# A helical minibinder on the strands of a cation:proton antiporter regulatory subunit

The starting design was a 63-residue minibinder that laid its second and third helices across strands of the cation:proton antiporter regulatory subunit from *Evansella clarkii*. All structures were computed, and each effect described here rests on a prediction model's assessment of the interface, not on measurement.

Target sequence, possibly one domain of the protein: MTDLPGVGKKVSFINGEEKLIVMIFHYTGKRELYFFEDYEDDDPIFTFKLSTEEANQLGAQFLGAALGPETGIDRERMKKIQKQAVVEWLDITKHSSFAGNSFGELNKLTPTGISILGIFRNDDFIASPDENSLLEIKDTLMLVGKRALVKEFIRSCEEVN

Starting binder sequence: SDEIEELIKELVKNDPDLKEEYHVIKEVLAYIKKHGKDGEEQYKKLTEQFAQFVIKYKEDLNQ

A model of the two together, with the target as the first chain:
Amino acid sequence: MTDLPGVGKKVSFINGEEKLIVMIFHYTGKRELYFFEDYEDDDPIFTFKLSTEEANQLGAQFLGAALGPETGIDRERMKKIQKQAVVEWLDITKHSSFAGNSFGELNKLTPTGISILGIFRNDDFIASPDENSLLEIKDTLMLVGKRALVKEFIRSCEEVN
Amino acid sequence: SDEIEELIKELVKNDPDLKEEYHVIKEVLAYIKKHGKDGEEQYKKLTEQFAQFVIKYKEDLNQ
Repeated sequence: MTDLPGVGKKVSFINGEEKLIVMIFHYTGKRELYFFEDYEDDDPIFTFKLSTEEANQLGAQFLGAALGPETGIDRERMKKIQKQAVVEWLDITKHSSFAGNSFGELNKLTPTGISILGIFRNDDFIASPDENSLLEIKDTLMLVGKRALVKEFIRSCEEVN
Repeated sequence: SDEIEELIKELVKNDPDLKEEYHVIKEVLAYIKKHGKDGEEQYKKLTEQFAQFVIKYKEDLNQ
């Protein structure tokens, strides 16, 4: 298996003290955590690497072994989260509805409010691909947009015909 | 490119959610610089595309 170019799936979290955690879920199953003293900082103060098994053990502790559930997010906070901009990754597989299509064809299907920033291919990043460029199996698209829009777009692209 | 990065920093300065996403972009930019073929061109394009997104996104939020 060829490693992706140091990029996997990412989750970011800012706590109530304005400290940032960035989590990278590598396609290999490994996890990386980057800790920032301030969400405005450019560099982490600490990096923490986890195997898949270590991440599962840590996750289990967060879900219930140490603390009970917190109070839930109210409806207004949920609406705000749905409007937040997120960066997401979309893998192109043989089952993707747009596999083999041109970038221009996919771009026509992309709703207003979502941008396709580029393609990871063979350890390279291709920003703003030409509209005639073909999407290849094992490409990974980098998307940005409002969470609700991106989630729905990814779902539509991953449906088998 | 440096000018566009300073614009992005200013645009996301008071928006913690966008700042989280800008951090993701910076990780990709660092990767492009270290490993990418045609890395300077791809760096510039990604930076410009993200700036354009942020501008549009903030305009939409002000409506």

Along helix 2, binder D17 and E21 met the target's Q84 to V87 segment, V24 rested on target V87, and V28, Y31 and I32 covered a patch formed by target F120, F125 and M142. Binder K37, in the following loop, hydrogen bonded through its backbone to target D124. Along helix 3, binder Q42, K45, L46 and Q49 lay against target L117 and F125 to S128. Binder F53 and Y57 gathered around target A85, and binder D60 formed a salt bridge with target K146.

Each variant was built on the best design so far and compared with it. Replacements always refer to the binder.

## Helix 2 and its neighbours

Variant 1 combined K9N, E20L, I32L and H35L. Computed binding went down sharply, and the model could not place the binder with confidence. Binder K9 and E20 had made no lasting target contact, H35 had grazed target D124, and I32 had rested on target F125. Leucine branches differently from isoleucine and may have suited that ring less well, although any of the replacements could have been responsible.

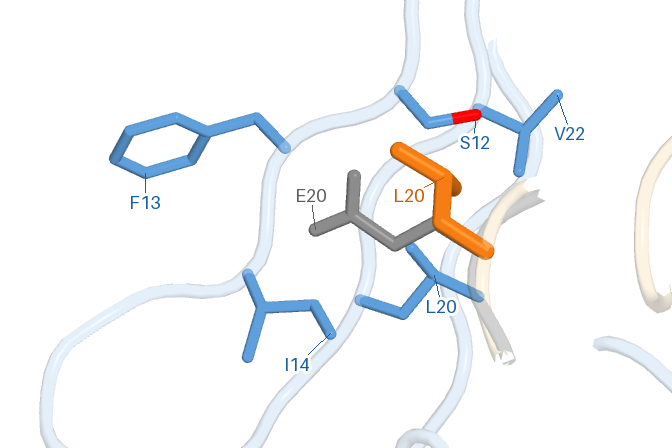
E20L near target S12, F13, I14, L20 and V22, overlaid on the earlier pose, with the old side chain gray, the new one orange and target residues blue. Each close-up shows one of several predicted models, with close polar atoms joined by dashes; the text follows the consensus of the predictions, so the two can differ.

Variant 2, with E20K, E21N, E27R and F50N, was far less likely to bind, by the model. No reliable pose emerged. Binder E21 had lain along target A85 to V87 and hydrogen bonded to the V87 backbone, which a shorter asparagine might not reach. Binder F50 had only brushed target L117 and V144, but may have supported the binder's own core. The charge reversals fell at positions without persistent target contacts.

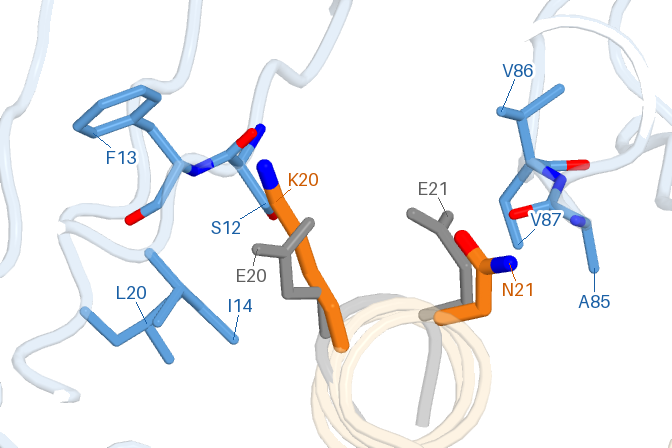
E21N and E20K overlaid on the earlier pose, near target S12 to I14, L20 and A85 to V87.

K19R, K26N, Y31Q and Y57R made up variant 3, and computed binding fell steeply. The placement became uncertain. Neither lysine had engaged the target, whereas both tyrosines had combined packing with hydrogen bonds to its backbone: binder Y31 at target F120 and D123, and binder Y57 at target K83, A85 and K146. Losing the rings plausibly mattered, as might bringing an arginine close to the target's lysines.

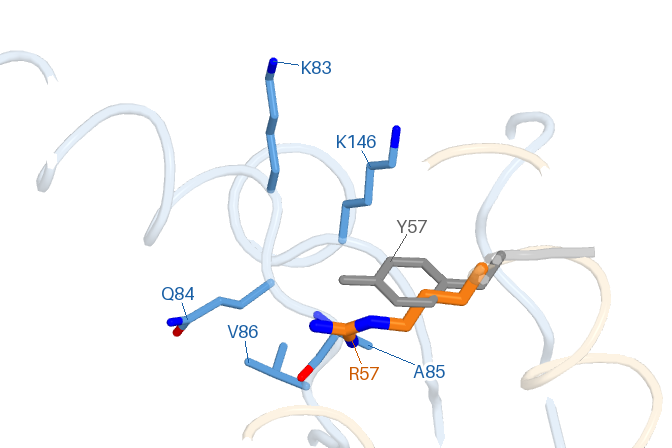
Y57R overlaid on the earlier pose, beside target K83 to V86 and K146.

Variant 4 introduced K13I, E20V, E21Q and L46F, with a large drop in computed binding. The model settled on no dependable arrangement. Binder K13 and E20 had been free of regular target contacts, and glutamine preserved the length of E21. Binder L46 had fitted against target L117 and F125, where phenylalanine may have been too bulky, but this replacement was not tested alone.

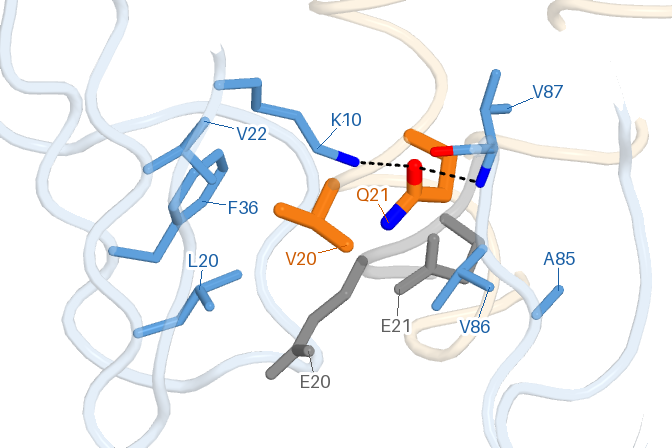
E21Q and E20V with target K10, L20, V22, F36 and A85 to V87.

## Packing and backbone contacts across both helices

With V24I, E27G, Q42L and F53L, variant 5 was much less likely to bind, according to the model. Its pose was unresolved. The replacements enlarged the side chain on target V87, put a helix-weakening glycine outside the interface, removed the amide that bonded to the target A127 backbone, and took away the ring on target A85, V144 and G145. Their effects could not be separated.

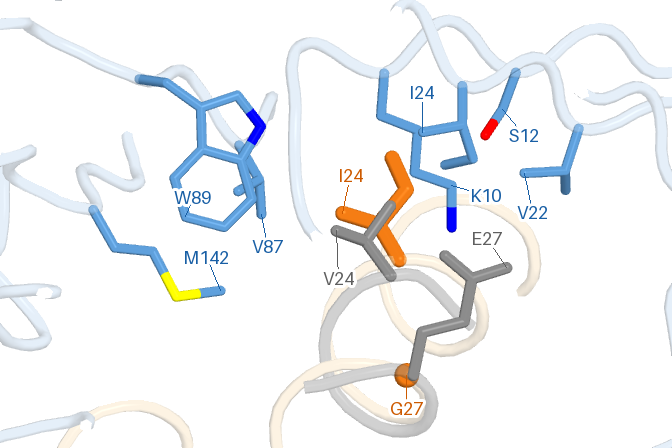
V24I and E27G overlaid on the earlier pose, near target K10, S12, V22, I24, V87, W89 and M142.

Variant 6 carried F53V alone, and computed binding went down heavily. No trustworthy pose remained. The small side chains of target A85 and G145, next to V144, offered a shallow surface that phenylalanine could cover. Valine was probably too short to fill the same space.

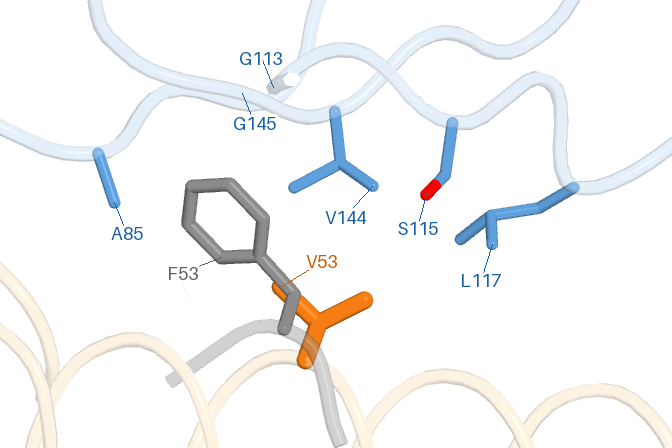
F53V among target A85, G113, S115, L117, V144 and G145.

Q42F, the only replacement in variant 7, made binding far less likely in the model. The binder's position was left in doubt. Its glutamine had leaned on target I126 while hydrogen bonding to the backbone of A127. Phenylalanine adds bulk and cannot supply that bond, which suggested that this exposed backbone preferred a polar partner.

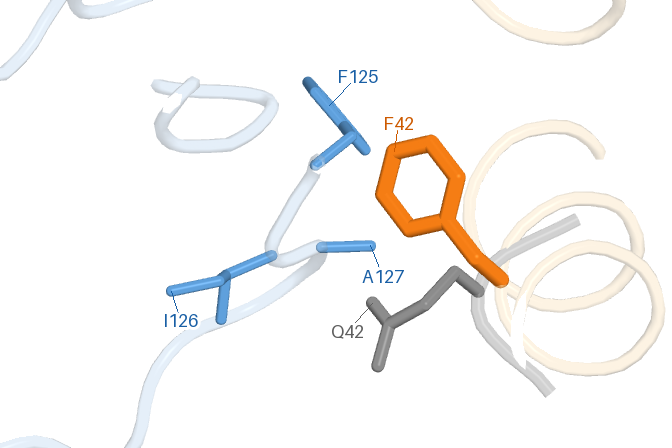
Q42F overlaid on the earlier pose, against target F125, I126 and A127.

Variant 8 brought together P16I, K19P, Y31H and I32V, and computed binding declined greatly. The predicted placement was unreliable. Binder P16 and K19 had not held the target, but moving a proline further into helix 2 could have distorted it. Histidine and valine also offered less surface for target F120 and F125 than the residues they replaced.

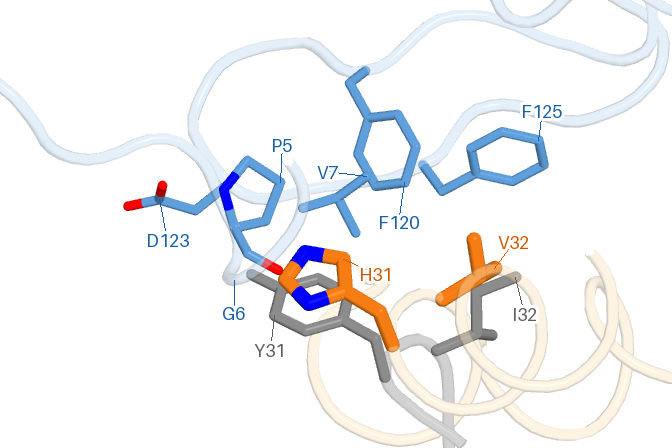
Y31H and I32V overlaid on the earlier pose, near target P5 to V7, F120, D123 and F125.

## The target's Q84 to V87 segment

Variant 9 contained only D17S, and computed binding went up. It became the best design so far. Binder D17 had both touched and hydrogen bonded to target Q84, whereas serine retained only the packing. The contacts therefore did not explain the gain, although a small, neutral residue may have been easier to accommodate there than a charged one.

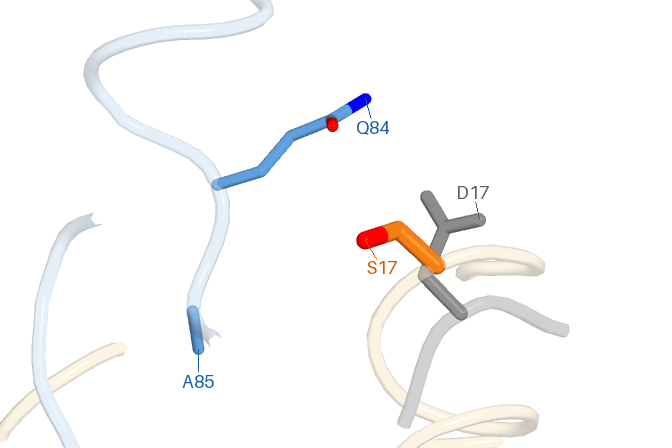
D17S beside target Q84 and A85.

V24F was made on that serine-bearing design, and variant 10 was far less likely to bind, by the model. It could not be positioned with any certainty. Binder V24 had sat directly against target V87, so a large ring in its place probably kept helix 2 from lying close to the strand.

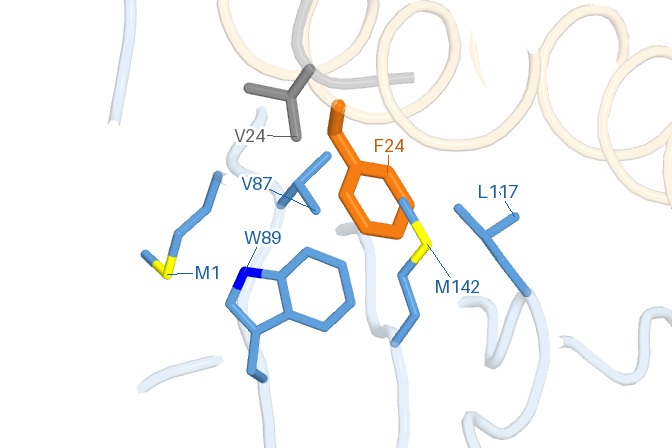
V24F overlaid on the earlier pose, among target M1, V87, W89, L117 and M142.

## The surface around target F125

In variant 11, Q42N, K44R, Q49K and K56R together raised computed binding. All were carried forward. Binder N42 hydrogen bonded to the backbone of target F125 as well as A127. Binder K49 exchanged the glutamine's bond with target S128 for bonds to the backbone of I116 and A127, and lay against L117. Binder R56 reached target S115, while position 44 stayed clear of the target. Better pairing with the target's backbone was a plausible explanation, but no single replacement could be credited.

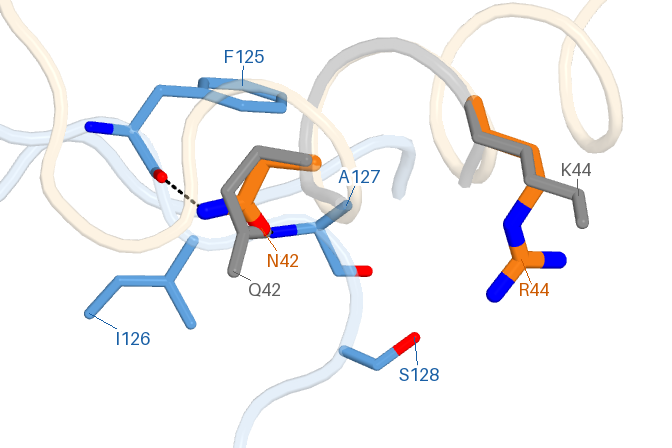
Q42N and K44R with target F125 to S128.

Variant 12 added V24A, Y31H, I32T and R56M, and computed binding dropped a long way. A pose survived, with a thinner interface. Binder A24 no longer reached target V87, H31 lost the tyrosine's hold on target F120 and D123, and M56 lost the bond to target S115. Binder T32 still touched target F125. Elsewhere, binder I25 moved onto target V87 and K49 released the target A127 backbone. The smaller helix 2 side chains probably left the hydrophobic surface poorly covered.

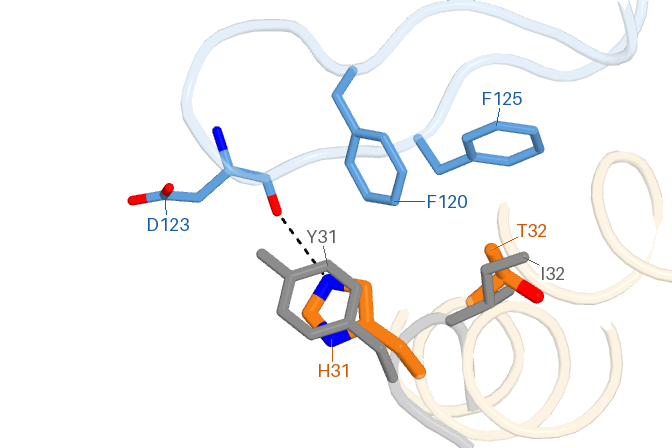
Y31H and I32T facing target F120, D123 and F125.

E21M, I32W, K37S and K49V left variant 13 much less likely to bind, by the model. Many contacts nevertheless appeared. Binder M21 spread over target A85 to V87 and V144, W32 extended to target F120, D123 and D124, S37 bonded to target D124, and S17 and L18 met target A85. However, positions 21 and 49 lost their bonds to the target backbone, binder Y31 lost its packing on target F120 and its bond to D123, and binder V28 left target F125. Tryptophan may have displaced its neighbours, trading established contacts for poorer ones.

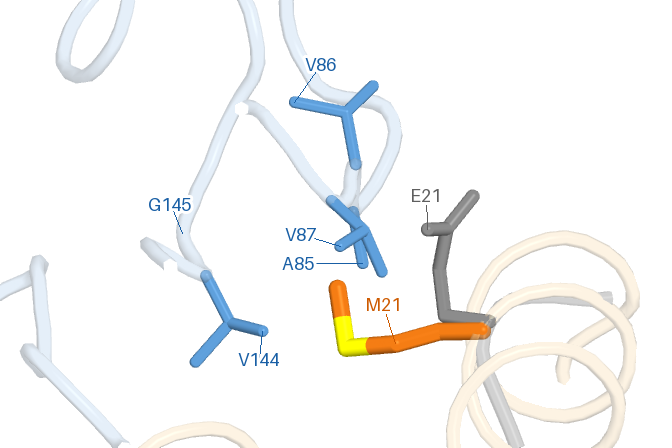
E21M near target A85 to V87, V144 and G145, with the old binder overlaid on the new pose.

## The margins of the interface and helix 3

Variant 14 comprised I25V, G39P, N62Q and Q63N, and computed binding rose. This became the best design so far. Binder V25, like the isoleucine, only skimmed target V87, L117 and M142, and the other replaced positions remained out of contact. Binder K37 gained packing and a backbone hydrogen bond with target D124. Proline near the start of helix 3 may have steadied the adjoining loop, though its contribution was not isolated.

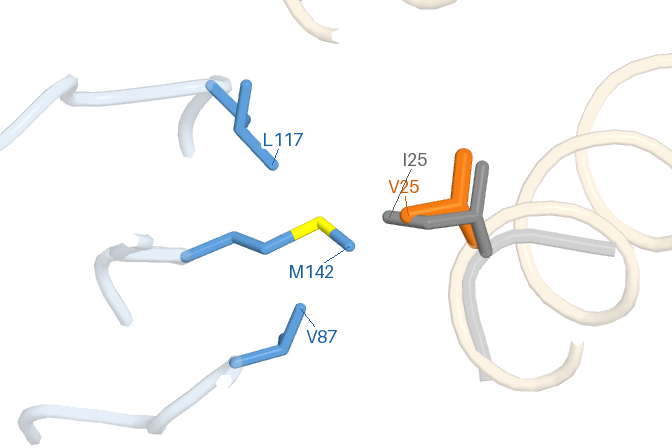
I25V near target V87, L117 and M142.

Variant 15 changed helix 3 through L46S, K49A, F50L and Y57H, and computed binding went down severely. The model offered no credible pose. Every side chain became smaller, removing carbon that had covered target L117 and F125, the lysine that had bonded to the target I116 and A127 backbone, and the tyrosine that had reached target K83 and A85. The loss may well have been cumulative.

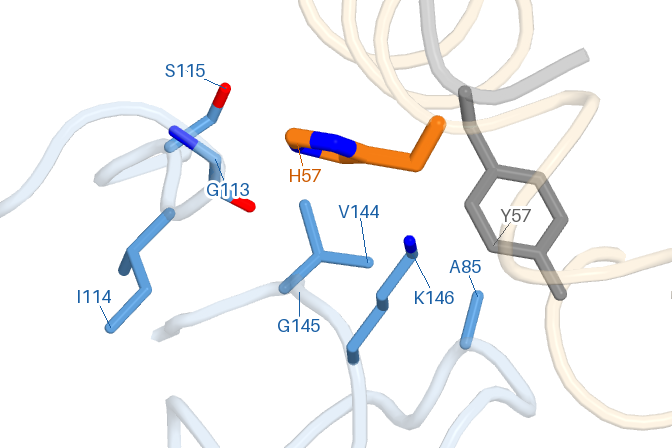
Y57H overlaid on the earlier pose, near target A85, G113 to S115 and V144 to K146.

With S17M, V24T, K45R and F53W, variant 16 was less likely to bind, by the model. Binder M17 and T24 kept their target partners, Q84 and V87, while R45 settled onto target A127 and S128 and F50 onto target L117. Binder W53 preserved the phenylalanine's packing and added a bond to the target G113 backbone. Meanwhile, binder Y57 lost its contact with target Q84 and its bond to A85, and K49 lost its bond to target A127. The larger ring may have shifted helix 3, though a polar threonine against target V87 could also have contributed.

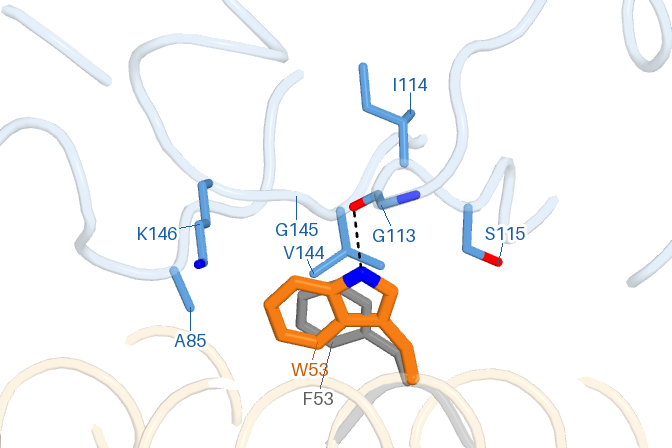
W53 from the F53W replacement near target A85, G113 to S115 and V144 to K146, with the old binder overlaid on the new pose.

## Acidic side chains at the interface

D60R alone defined variant 17, and computed binding fell markedly. The salt bridge to target K146 disappeared, and the arginine merely grazed target T112. Binder K49 also lost its bonds to the target backbone, while E21 gained packing on target V87. Placing a positive charge where a negative one had paired with lysine was the most direct explanation.

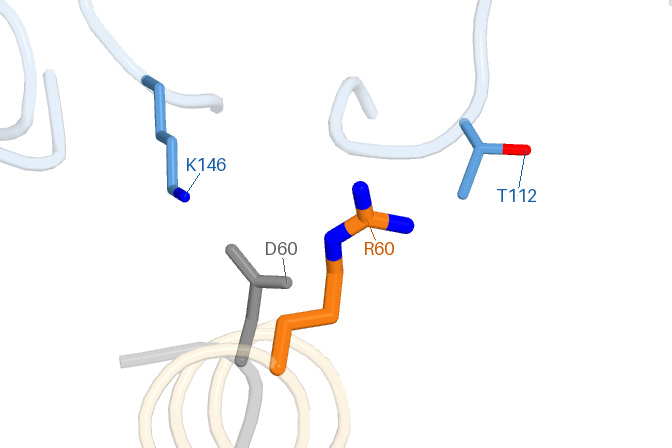
D60R with target T112 and K146.

Variant 18, carrying E21V, left computed binding essentially unchanged. It was not retained. Valine gave up the bond to the target V87 backbone but packed along A85 to V87, and binder S17 gained a bond to the target A85 backbone. Binder K49 lost its backbone bonds, and F53 its contact with target A85. Gains and losses apparently balanced, suggesting that the backbone bonds from binder E21 and K49 were not indispensable.

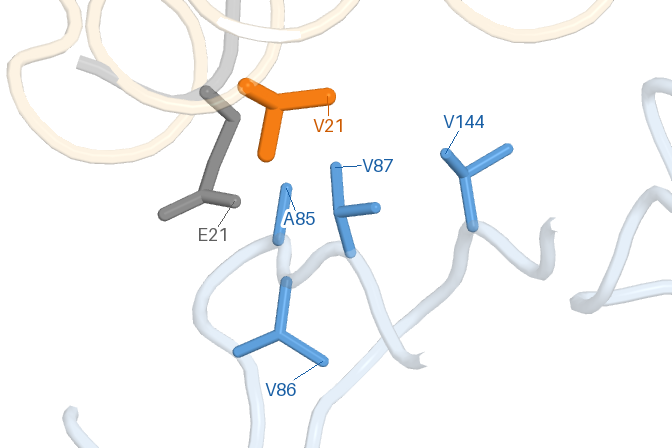
E21V against target A85 to V87 and V144.

## What the target wants from a binder

The best design overall was variant 14, which carried D17S, I25V, G39P, Q42N, K44R, Q49K, K56R, N62Q and Q63N. Its interface was predicted with confidence, and by the model it was far more likely to bind than the starting design.

Final binder sequence: SDEIEELIKELVKNDPSLKEEYHVVKEVLAYIKKHGKDPEENYRKLTEKFAQFVIRYKEDLQN

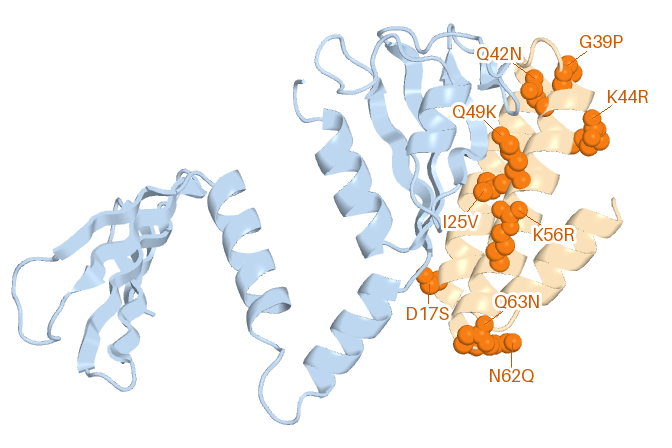
The final complex, with the target pale blue, the binder pale orange and side chains that differ from the start shown as orange spheres.

The predictions favored a closely fitted hydrophobic centre. Single replacements supported a compact valine at binder position 24, against target V87, and a phenylalanine ring at 53, over target A85, V144 and G145. Binder V28, I32 and L46 covered the surface around target F125, while Y31 and Y57 joined packing to backbone hydrogen bonds. These residues were either never varied or changed only in combination, so their individual importance was less certain.

Around that centre, the predictions favored serine over aspartate at binder position 17, an amide at 42 facing the target F125 to A127 backbone, and an acid at 60 opposite target K146. Lysine at 49 and proline at 39 belonged to favorable combinations, and position 21 accepted either glutamate or valine. The clearest things to avoid were phenylalanine at 24 or 42, a small side chain such as valine at 53, and a positive charge at 60. Added bulk was not favored when its new contacts came at the expense of those already seating the helices.